# Fitting an antibody Fv to a Microviridae nonstructural protein

The surface covered by this antibody combined a helical stretch, an acidic loop and a hydrophobic patch formed partly by neighbouring strands. It belongs to a nonstructural protein from Microviridae sp., and the sequence may represent just one domain.

Target: MGVHAPSSSIKGHNMTNQMYSIYDEIIQTYNLPFTAINDADAMRMFYNASLNEDTTLHKSPTDFTLYYVAEYNSDTGSYNNITPPKQIIKLTSLNQQNQINE

Starting Fv: VH: EVQLQQSGADLVKPGASVKLSCTASGFTLTRYNTHWVKQRPEQGLEWIGRIISYDGKTKYDPKFQGKATITTDTSSNTAYLQLSSLTSEDTAVYYCASSPAVLGIGFLYWGQGTSVTVSS VL: DIQMTQSPASLSASVGETVTITCRASGNVGYNLAWYQQKQGKSPQLLVYSASNLADGVPSRFSGSGSGTQYSLKINSLQPEDFGSYYCQHYYSSPYTFGGGTKLEIK

Predicted starting complex, target first:
């Protein structure tokens, strides 16, 4: 079940995309993965979602951590797993970074 | 396979109410927010409102406040839209749509739509 | 409440041409912007989310861009299956309003 893994941009010729997932620390489960161009793009999406009052990220920010989980080649539809998943940032740490930079 | 299956078309009289259903298969509504969207004949899309499935909290566009009521039944994996005091302006196709509760990525899954016709 | 102004309302183009549809938000939506395609008689389908991320299965000839209040959907090398209506939508905060739509007709 879940969100399919979209191609992220035509700017990246050769359409290999990094795949990320938001890990729920409470139920110990990775959510449906999504693509981003790089870690910064994934972090931007993660932070922006947390500003939306309708997301669980907004409601329970201490529960969520962003991970890099796979490479995805949009030309071939193939995945290459990152084993183990690479932790990128906890949401609470990302929120603190963005408060400092405001 | 992921699917949102909506109830069949309704022909109803002015002043009546109707309750539309939207049943998810291939995923659980508790991990998604459910939205309802109205599309009058040959018109654009109008957001009606949404329910956050994990806490049942609803919000509506002000145009639909008092017109629409959104509920869920997690045991049947079904969301509902009730429309009250129907008028000809309520004649439309109504879509349910789901977005993941954890991450705002727009409306990823859409039902097939339910046609409601209000006529005397 | 944030309103979305989408233009043009209709657009006619030939197969192989490139078209651009624009959407202006009345307030900053912070990349919380989606594009949908709706073919005649069908449900809308997500094309782009987060302003520039293609949904799965969407051909790479589609691209989204923009930030803040100005967003665009570009379709390179139009194909016959691209005709239909296109809608932008913000999901920054409730209400999640749609643009007025663009009907794309292929000549």
């Amino acid at each position: 079940m879940g969100v399919h893994a979209p191609s992220s941009s035509i700017k990246g010729h050769n359409m290999t995309n990094q795949m990320y997932s938001i890990y729920d620390e409470i139920i110990q489960t990775y959510n449906l993965p999504f693509t981003a161009i790089n870690d910064a793009d994934a972090m931007r999406m993660f932070y922006n979602a947390s500003l939306n009052e309708d997301t669980t990220l907004h409601k329970s920010p201490t529960d969520f951590t962003l991970y890099y989980v796979a490479e995805y080649n949009s030309d071939t539809g193939s995945y290459n797993n990152i084993t183990p998943p690479k932790q990128i940032i906890k949401l609470t740490s990302l929120n603190q970074q963005n408060q400092i930079n405001e | 396979e992921v699917q949102l299956q909506q109830s069949g078309a309704d022909l109803v009289k002015p002043g009546a109410s109707v309750k539309l259903s939207c049943t998810a298969s291939g995923f659980t509504l508790t991990r998604y927010n459910t939205h309802w969207v109205k599309q009058r004949p040959e018109q654009g899309l109008e957001w009606i409102g949404r329910i956050i499935s994990y806490d049942g909290k609803t919000k509506y566009d002000p145009k639909f406040q008092g017109k629409a009521t959104i509920t869920t039944d997690t045991s049947s994996n079904t969301a509902y839209l009730q429309l009250s005091s129907l008028t000809s302006e309520d004649t439309a196709v109504y879509y349910c749509a789901s977005s993941p509760a954890v991450l705002g990525i727009g409306f990823l899954y859409w039902g097939q739509g339910t046609s409601v016709t209000v006529s005397s | 409440d944030i309103q979305m102004t989408q233009s043009p309302a209709s657009l006619s183009a030939s197969v192989g041409e490139t078209v651009t549809i624009t959407c202006r938000a009345s307030g900053n939506v912070g990349y919380n912007l989606a594009w949908y395609q709706q073919k005649q008689g069908k449900s809308p389908q997500l094309l782009v989310y987060s302003a520039s991320n293609l949904a799965d299965g969407v051909p790479s000839r589609f691209s989204g861009s923009g930030s803040g209040t100005q967003y665009s959907l570009k379709i390179n090398s139009l194909q016959p299956e691209d005709f239909g209506s296109y809608y932008c939508q913000h999901y920054y905060s409730s209400p999640y309003t749609f643009g007025g739509g663009t009907k794309l007709e292929i000549k």

All structures and outcomes here were computed, and none was confirmed by experiment. Numbering runs sequentially along each chain, without an antibody scheme. Each trial modified the best design so far, called the reference, and was compared with it.

## The helix flank and hydrophobic patch

Trial 1 changed heavy-chain Thr28 to Ile, light-chain Tyr31 to Leu and light-chain Tyr49 to Glu. Here's what that did to predicted affinity: it lowered it. No reliable pose emerged, leaving the cause uncertain. Thr28 had made no lasting contact, but Tyr31 had rested against target Arg44, and Tyr49 had grazed target Phe34, Thr35 and Met45, a mostly nonpolar spot that may suit a carboxylate poorly.

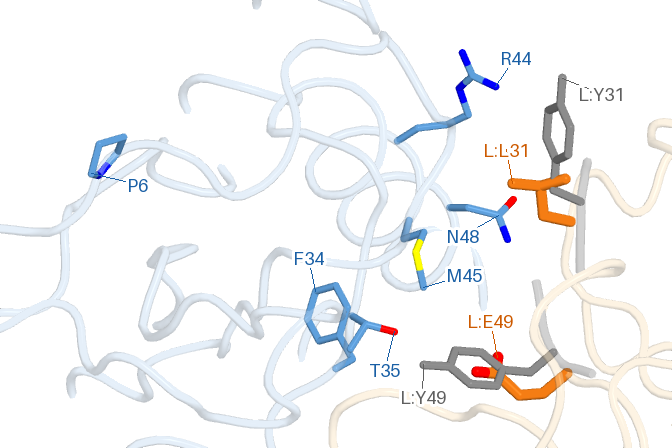
Light-chain Tyr31 to Leu and Tyr49 to Glu near target Phe34, Arg44 and Met45, with old side chains gray, new ones orange and target residues blue. Dashes in these pictures mark polar contacts in a single prediction; some don't hold up in repeat predictions, and the text doesn't count them.

Trial 2 changed heavy-chain Thr28 to Ser, Lys57 to Ala and Val102 to Ile. Binding-wise, the variant was predicted to be about unchanged. The first two positions stayed clear of the target. Ile102 kept valine's contacts with target Asn31 and Phe64 and also reached Ile22 and Leu57, without evident benefit.

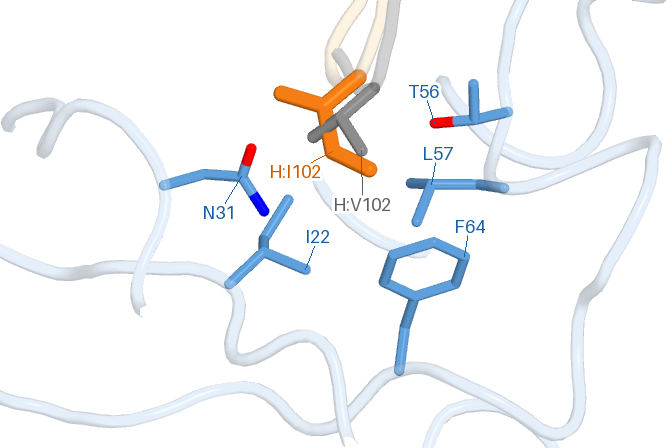
Heavy-chain Val102 to Ile beside target Ile22, Asn31, Leu57 and Phe64.

## The acidic loop and the CDR3 loops

Trial 3 changed heavy-chain Arg50 to Tyr, heavy-chain Asp55 to Tyr and light-chain Tyr96 to Lys. The computed effect on binding was very detrimental, with no trustworthy pose. Arg50 had formed a salt bridge with target Asp54, and Asp55 with target Lys59, while Tyr96 had hydrogen-bonded to target Asn52 and Asp54. Neutral tyrosines cannot replace those charge pairs, which plausibly hurt.

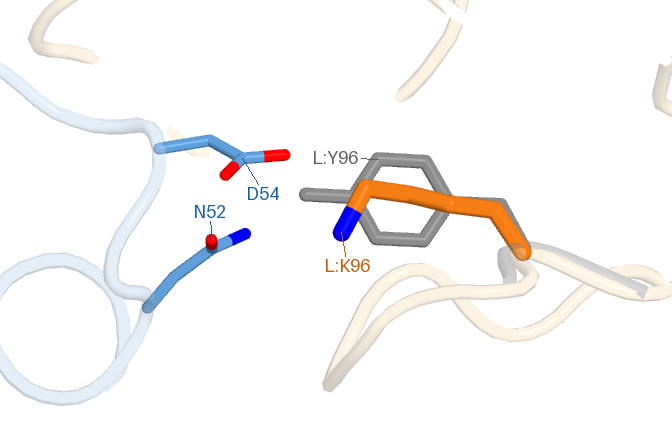
Light-chain Tyr96 to Lys, laid onto the earlier design's pose, near target Asn52 and Asp54.

Trial 4 changed heavy-chain Leu103 to Met and light-chain Tyr49 to Trp. This raised predicted affinity, and the variant became the reference. Leu103 had contacted target Ile22 and Phe34; flexible methionine reached Ile22, Ala49 and Leu57. Trp49 settled against target Phe34 and Met45, and the pose shifted, adding a backbone hydrogen bond between heavy-chain Val102 and target Leu57. Either change may have improved the hydrophobic fit.

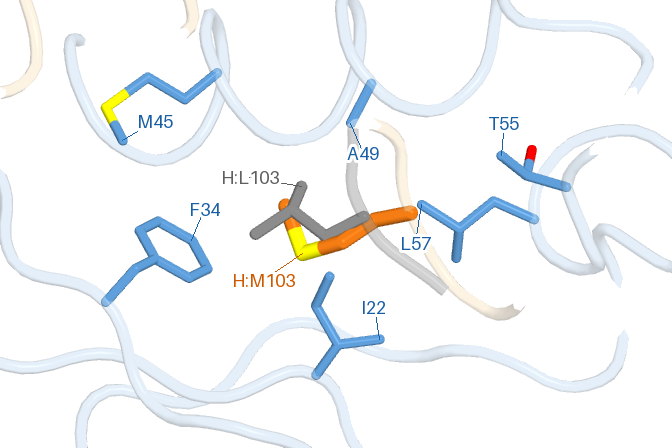
Heavy-chain Leu103 to Met among target Ile22, Phe34, Ala49 and Leu57.

Trial 5 changed heavy-chain Ala101 to Lys, light-chain Tyr92 to Leu and light-chain Tyr96 to Leu. Modelled binding was severely impaired. Lys101 kept its backbone bond to target Thr56, and Leu92 gained contact with target Leu51. However, Leu96 could not reproduce tyrosine's hydrogen bonds, and heavy-chain Tyr54 left target Thr56 and Lys59. Perhaps the long lysine disturbed that corner.

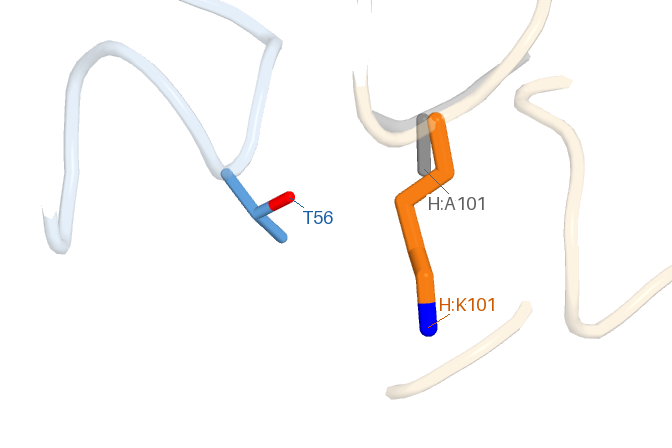
Heavy-chain Ala101 to Lys beside target Thr56.

Trial 6 changed heavy-chain Val102 to Ile, heavy-chain Met103 to Leu and light-chain Gly30 to Tyr. The predicted effect was strongly unfavorable. The pose moved, position 102 lost its backbone bond to target Leu57, and Leu103 traded target Ile22 and Leu57 for Phe34. Tyr30 only brushed target Asn48 and Leu51. Adjacent branched side chains may have fitted the patch awkwardly.

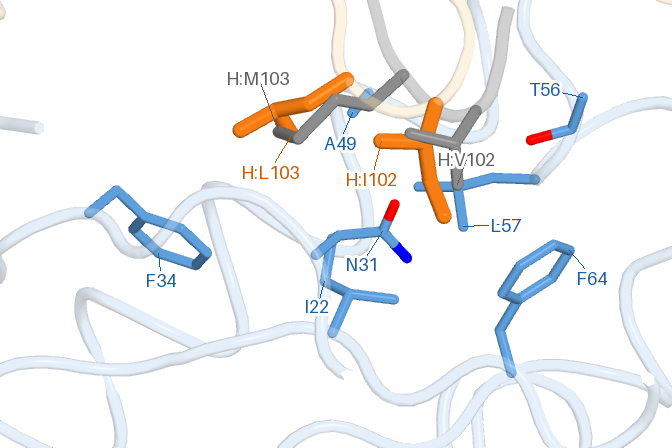
Heavy-chain Val102 to Ile and Met103 to Leu near target Ile22, Phe34, Leu57 and Phe64.

Trial 7 changed heavy-chain Ile52 to Leu, heavy-chain Pro100 to Asp and light-chain Trp49 back to Tyr. Predicted affinity rose, making this the reference. Where proline had offered no steady contact, Asp100 hydrogen-bonded to target Asn31, a plausible source of the gain. Leu52 still lay against target Asp54. Tyr49 kept target Met45 but gave up Phe34, so tryptophan was apparently dispensable.

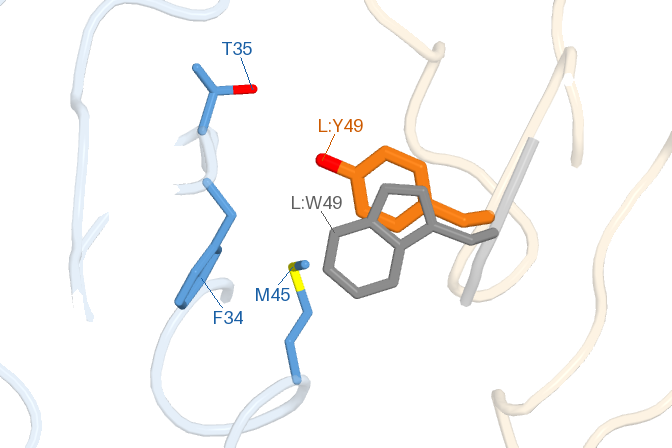
Light-chain Trp49 to Tyr near target Phe34, Thr35 and Met45.

Trial 8 changed heavy-chain Arg50 to Lys and light-chain Tyr91 to Asn. In the model, binding was badly impaired. Lys50 retained the salt bridge to target Asp54, and Asn91 the backbone-mediated bond to target Asn52. Nearby, light-chain Asn32 lost its bond to target Asn48, and light-chain Tyr96 its packing against Asp54. The original side chains may have braced their neighbours.

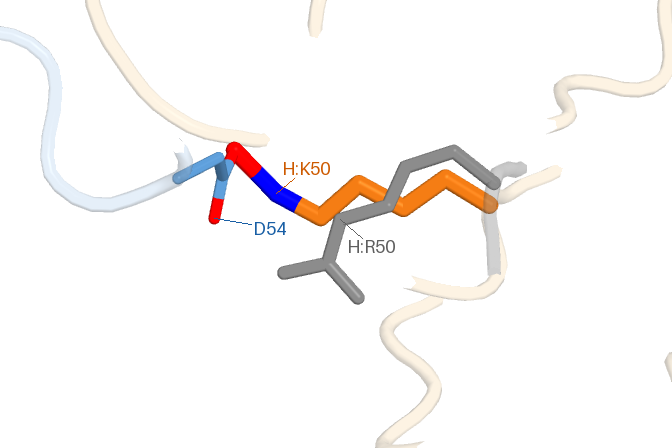
Heavy-chain Arg50 to Lys facing target Asp54.

## The helix face and its surroundings

Trial 9 changed heavy-chain Met103 to Leu, light-chain Tyr31 to Asn and light-chain Asn53 to Arg. The computed effect on binding was detrimental. Arg53 added a salt bridge to target Asp41, but light-chain Asn31 let go of target Arg44. Leu103 kept only Ile22 of methionine's target partners, losing Phe34 and Ala49, and heavy-chain Asp100 lost its hydrogen bond. These losses seemingly outweighed the new charge pair.

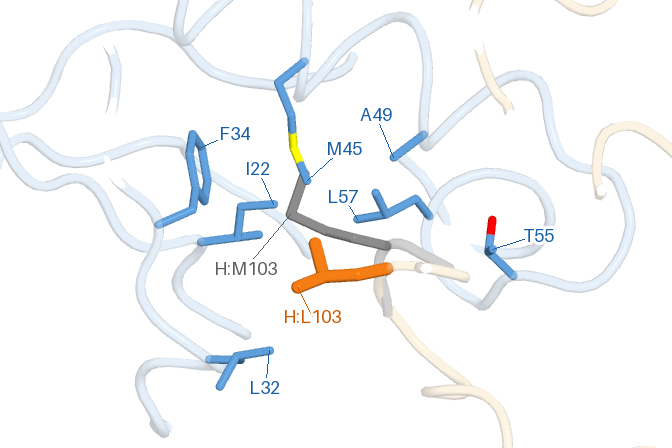
Heavy-chain Met103 to Leu near target Ile22, Phe34 and Ala49.

Trial 10 changed heavy-chain Ile105 to Leu, light-chain Gly30 to Phe and light-chain Tyr92 to Leu. Together they raised predicted affinity and were carried into the reference. Phe30 covered target Asn48 and Leu51, which glycine had left free, and Leu92 packed against Leu51 where tyrosine had only skimmed it. Position 105 stayed out of contact. Burying that target leucine from two sides is a likely explanation.

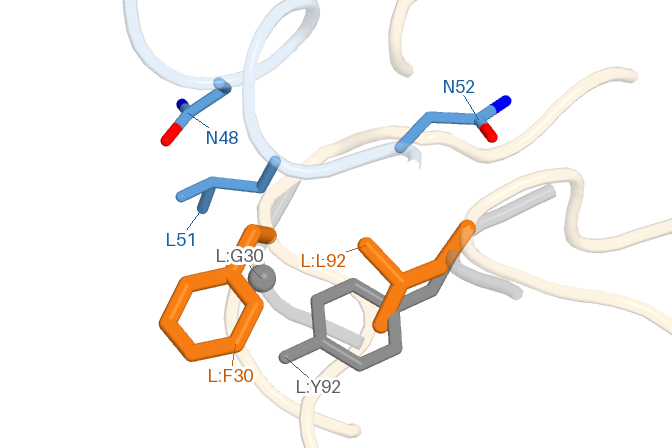
Light-chain Tyr92 to Leu and Gly30 to Phe around target Asn48, Leu51 and Asn52.

## Around target Asp54

Trial 11 changed heavy-chain Leu52 to Ser, Asp100 to Pro and Met103 to Leu. Binding was predicted to be greatly impaired. Small Ser52 no longer covered target Asp54, proline gave up the bond to target Asn31, and Leu103 lost target Ala49. Light-chain Ser94 also lost its bond to Asp54, so both the loop and the patch appeared less well held.

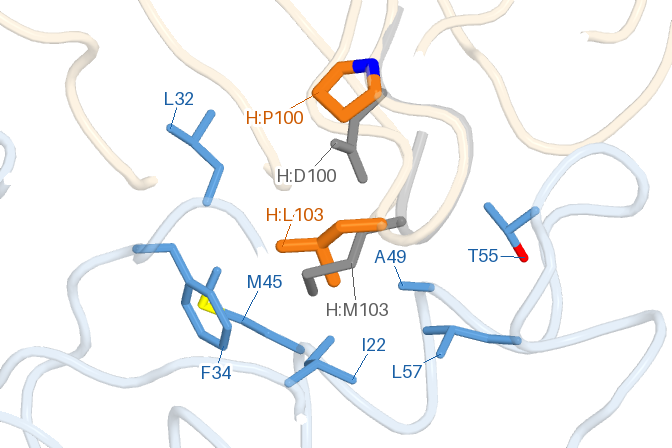
Heavy-chain Met103 to Leu and Asp100 to Pro near target Ile22, Phe34 and Ala49.

Trial 12 changed heavy-chain Arg31 to Thr, heavy-chain Arg50 to Lys and light-chain Leu92 to Ser. The modelled effect was sharply negative. Position 31 lost only glancing contacts, while Ser92 abandoned target Leu51. Lys50 again paired with target Asp54, suggesting that charge alone may not replace arginine's broad hydrogen-bonding group, although this change was never isolated.

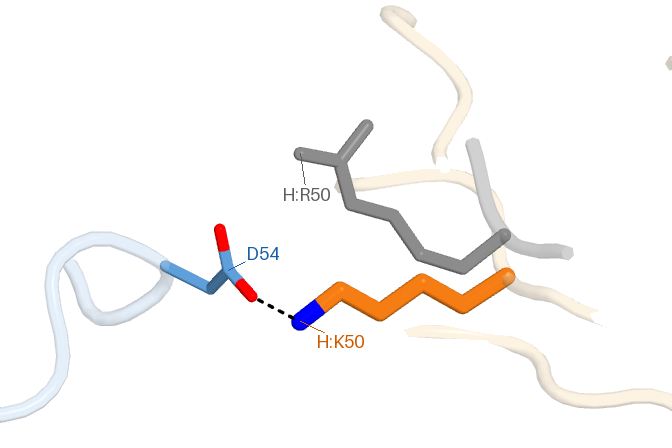
Heavy-chain Arg50 to Lys beside target Asp54.

Trial 13 changed heavy-chain Tyr54 to Phe, heavy-chain Met103 to Leu and light-chain Tyr96 to Lys. This lowered predicted affinity. Lys96 swapped tyrosine's hydrogen bonds for a salt bridge to target Asp54. Phe54 largely withdrew from target Thr56 and Lys59, Leu103 again lost target Phe34 and Ala49, and heavy-chain Asp100 released target Asn31. Extra charge apparently could not offset the looser fit.

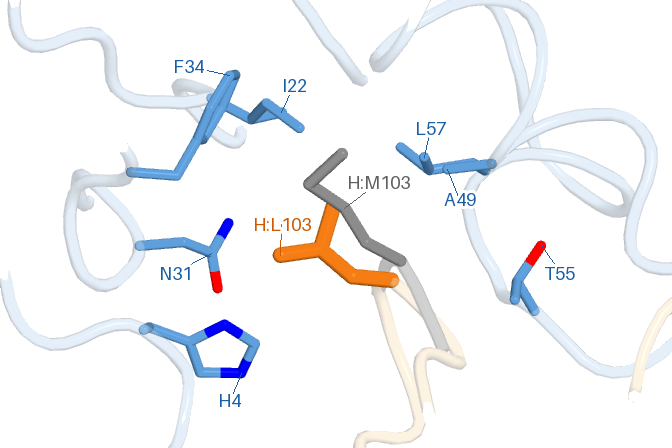
Heavy-chain Met103 to Leu with target Ile22, Asn31, Phe34 and Ala49.

Trial 14 changed heavy-chain Leu52 to Phe, light-chain Tyr91 to Leu and light-chain Leu92 to Phe. The variant's computed binding was much weaker. The light-chain pair kept their contacts with target Asn52 and Leu51. Phe52, however, turned from target Asp54 to Lys59, and light-chain Ser94 lost its bond to Asp54. The ring may have been too bulky there.

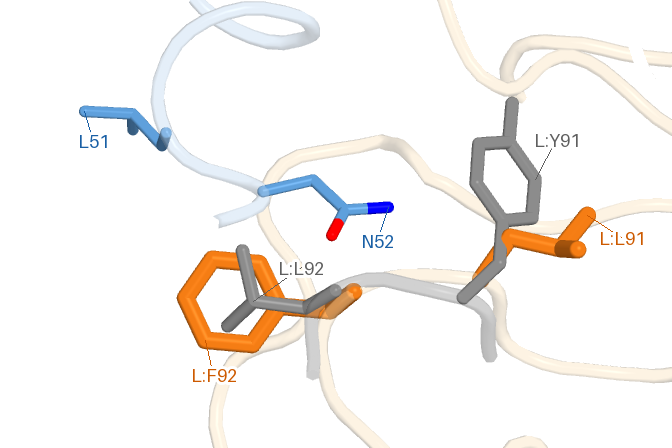
Light-chain Leu92 to Phe and Tyr91 to Leu beside target Leu51 and Asn52.

Trial 15 changed heavy-chain Asn33 to Gln, heavy-chain Lys59 to His and light-chain Ser94 to Leu. The predicted effect was unfavorable. Gln33 still bonded to the backbone of target Asp54, and His59 lost only a faint contact. Leu94 replaced a hydrogen bond to Asp54 with nonpolar contact, probably a poor trade beside a carboxylate, and heavy-chain Leu52 lost its hold there.

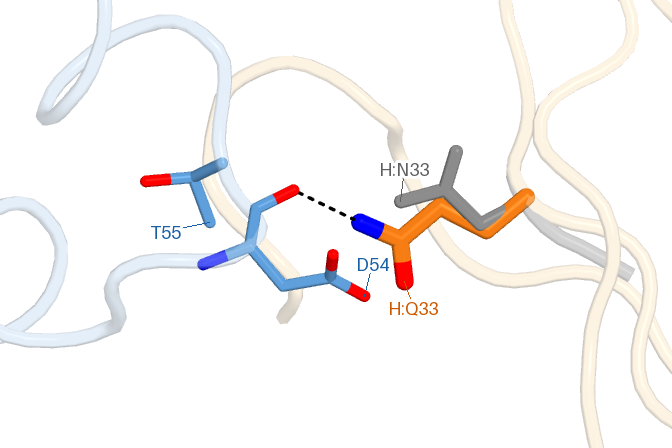
Heavy-chain Asn33 to Gln near target Asp54 and Thr55.

## The rim of the interface

Trial 16 changed heavy-chain Arg31 to Tyr, heavy-chain Ala101 to Leu and light-chain Asn53 to Leu. Affinity was predicted to fall. Tyr31 found no steady partner, and Leu101 added packing against target Thr56. Leu53 stayed on target Met45 but could not hydrogen-bond to the Thr35 backbone. That loss, along with heavy-chain Val102 leaving target Ile22, may explain the decline.

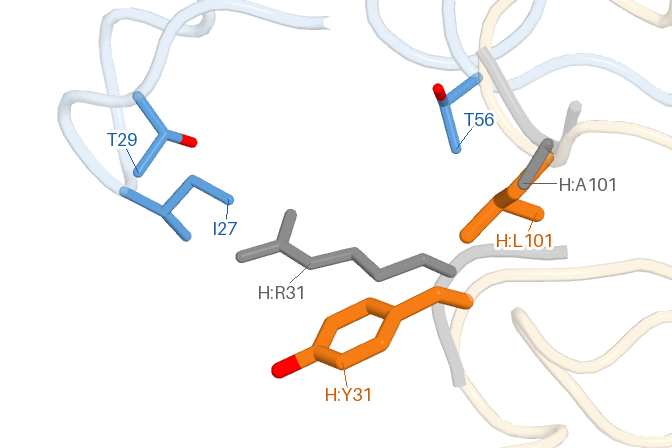
Heavy-chain Ala101 to Leu and Arg31 to Tyr near target Ile27, Thr29 and Thr56.

Trial 17 changed heavy-chain Thr30 to Ser, light-chain Tyr31 to Asn and light-chain Tyr96 to Ser. Modelled binding was essentially unchanged. Position 30 remained out of contact, while the tyrosines' bonds to target Arg44, Asn52 and Asp54 disappeared. New backbone-mediated bonds from light-chain Phe30 to target Asn48 and light-chain Leu92 to target Glu53 may have compensated. Neither tyrosine seemed indispensable.

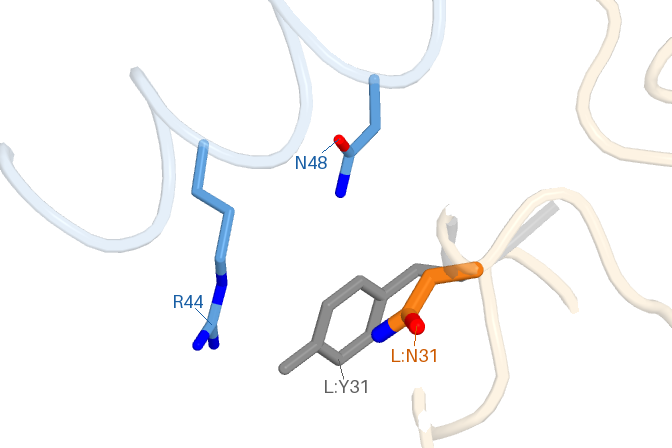
Light-chain Tyr31 to Asn near target Arg44 and Asn48.

Trial 18 changed light-chain Tyr31 to Gln, Leu54 to Ser and Leu92 to Gln. The expected effect on binding was roughly neutral. Gln31 preserved the Arg44 contacts on the target and added a bond to Asn48, perhaps offsetting Gln92's weaker touch on target Leu51. Position 54 stayed clear of the interface.

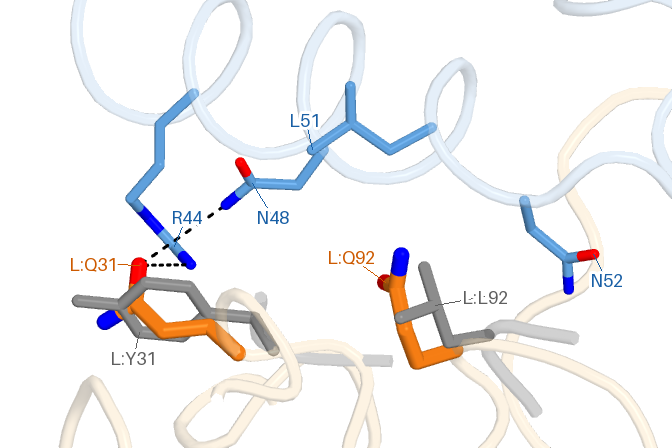
Light-chain Tyr31 to Gln and Leu92 to Gln near target Arg44, Asn48 and Leu51.

## What this target wants from a binder

The best design came from trial 10, with a confident modelled interface and far better predicted binding than the start. It carried heavy-chain Leu52, Asp100, Met103 and Leu105, plus light-chain Phe30 and Leu92.

Final Fv: VH: EVQLQQSGADLVKPGASVKLSCTASGFTLTRYNTHWVKQRPEQGLEWIGRILSYDGKTKYDPKFQGKATITTDTSSNTAYLQLSSLTSEDTAVYYCASSDAVMGLGFLYWGQGTSVTVSS VL: DIQMTQSPASLSASVGETVTITCRASGNVFYNLAWYQQKQGKSPQLLVYSASNLADGVPSRFSGSGSGTQYSLKINSLQPEDFGSYYCQHYLSSPYTFGGGTKLEIK

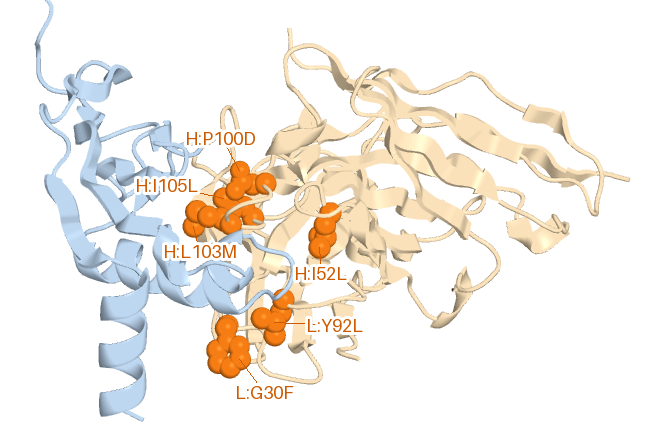
The final complex, with the target pale blue, the binder pale orange and side chains differing from the start as orange spheres.

Every trial combined changes, so individual preferences remain inferences. Around target Asp54, the predictions favor heavy-chain Arg50 for the salt bridge, heavy-chain Asn33 and light-chain Ser94 for hydrogen bonds, and a medium aliphatic side chain at heavy-chain 52. In the hydrophobic patch they favor heavy-chain Val102 and flexible Met103, with Asp100 bonding to target Asn31. Along the helix they favor light-chain Phe30 and Leu92 over target Leu51, light-chain Tyr91 beside target Asn52, and light-chain Asn53 reaching the target Thr35 backbone.

Light-chain 31 and 96 tolerated some smaller polar residues. The predictions argue against replacing heavy-chain Arg50 or light-chain Tyr91, enlarging heavy-chain Ala101, returning heavy-chain Met103 to leucine, or adding salt bridges at the expense of packing.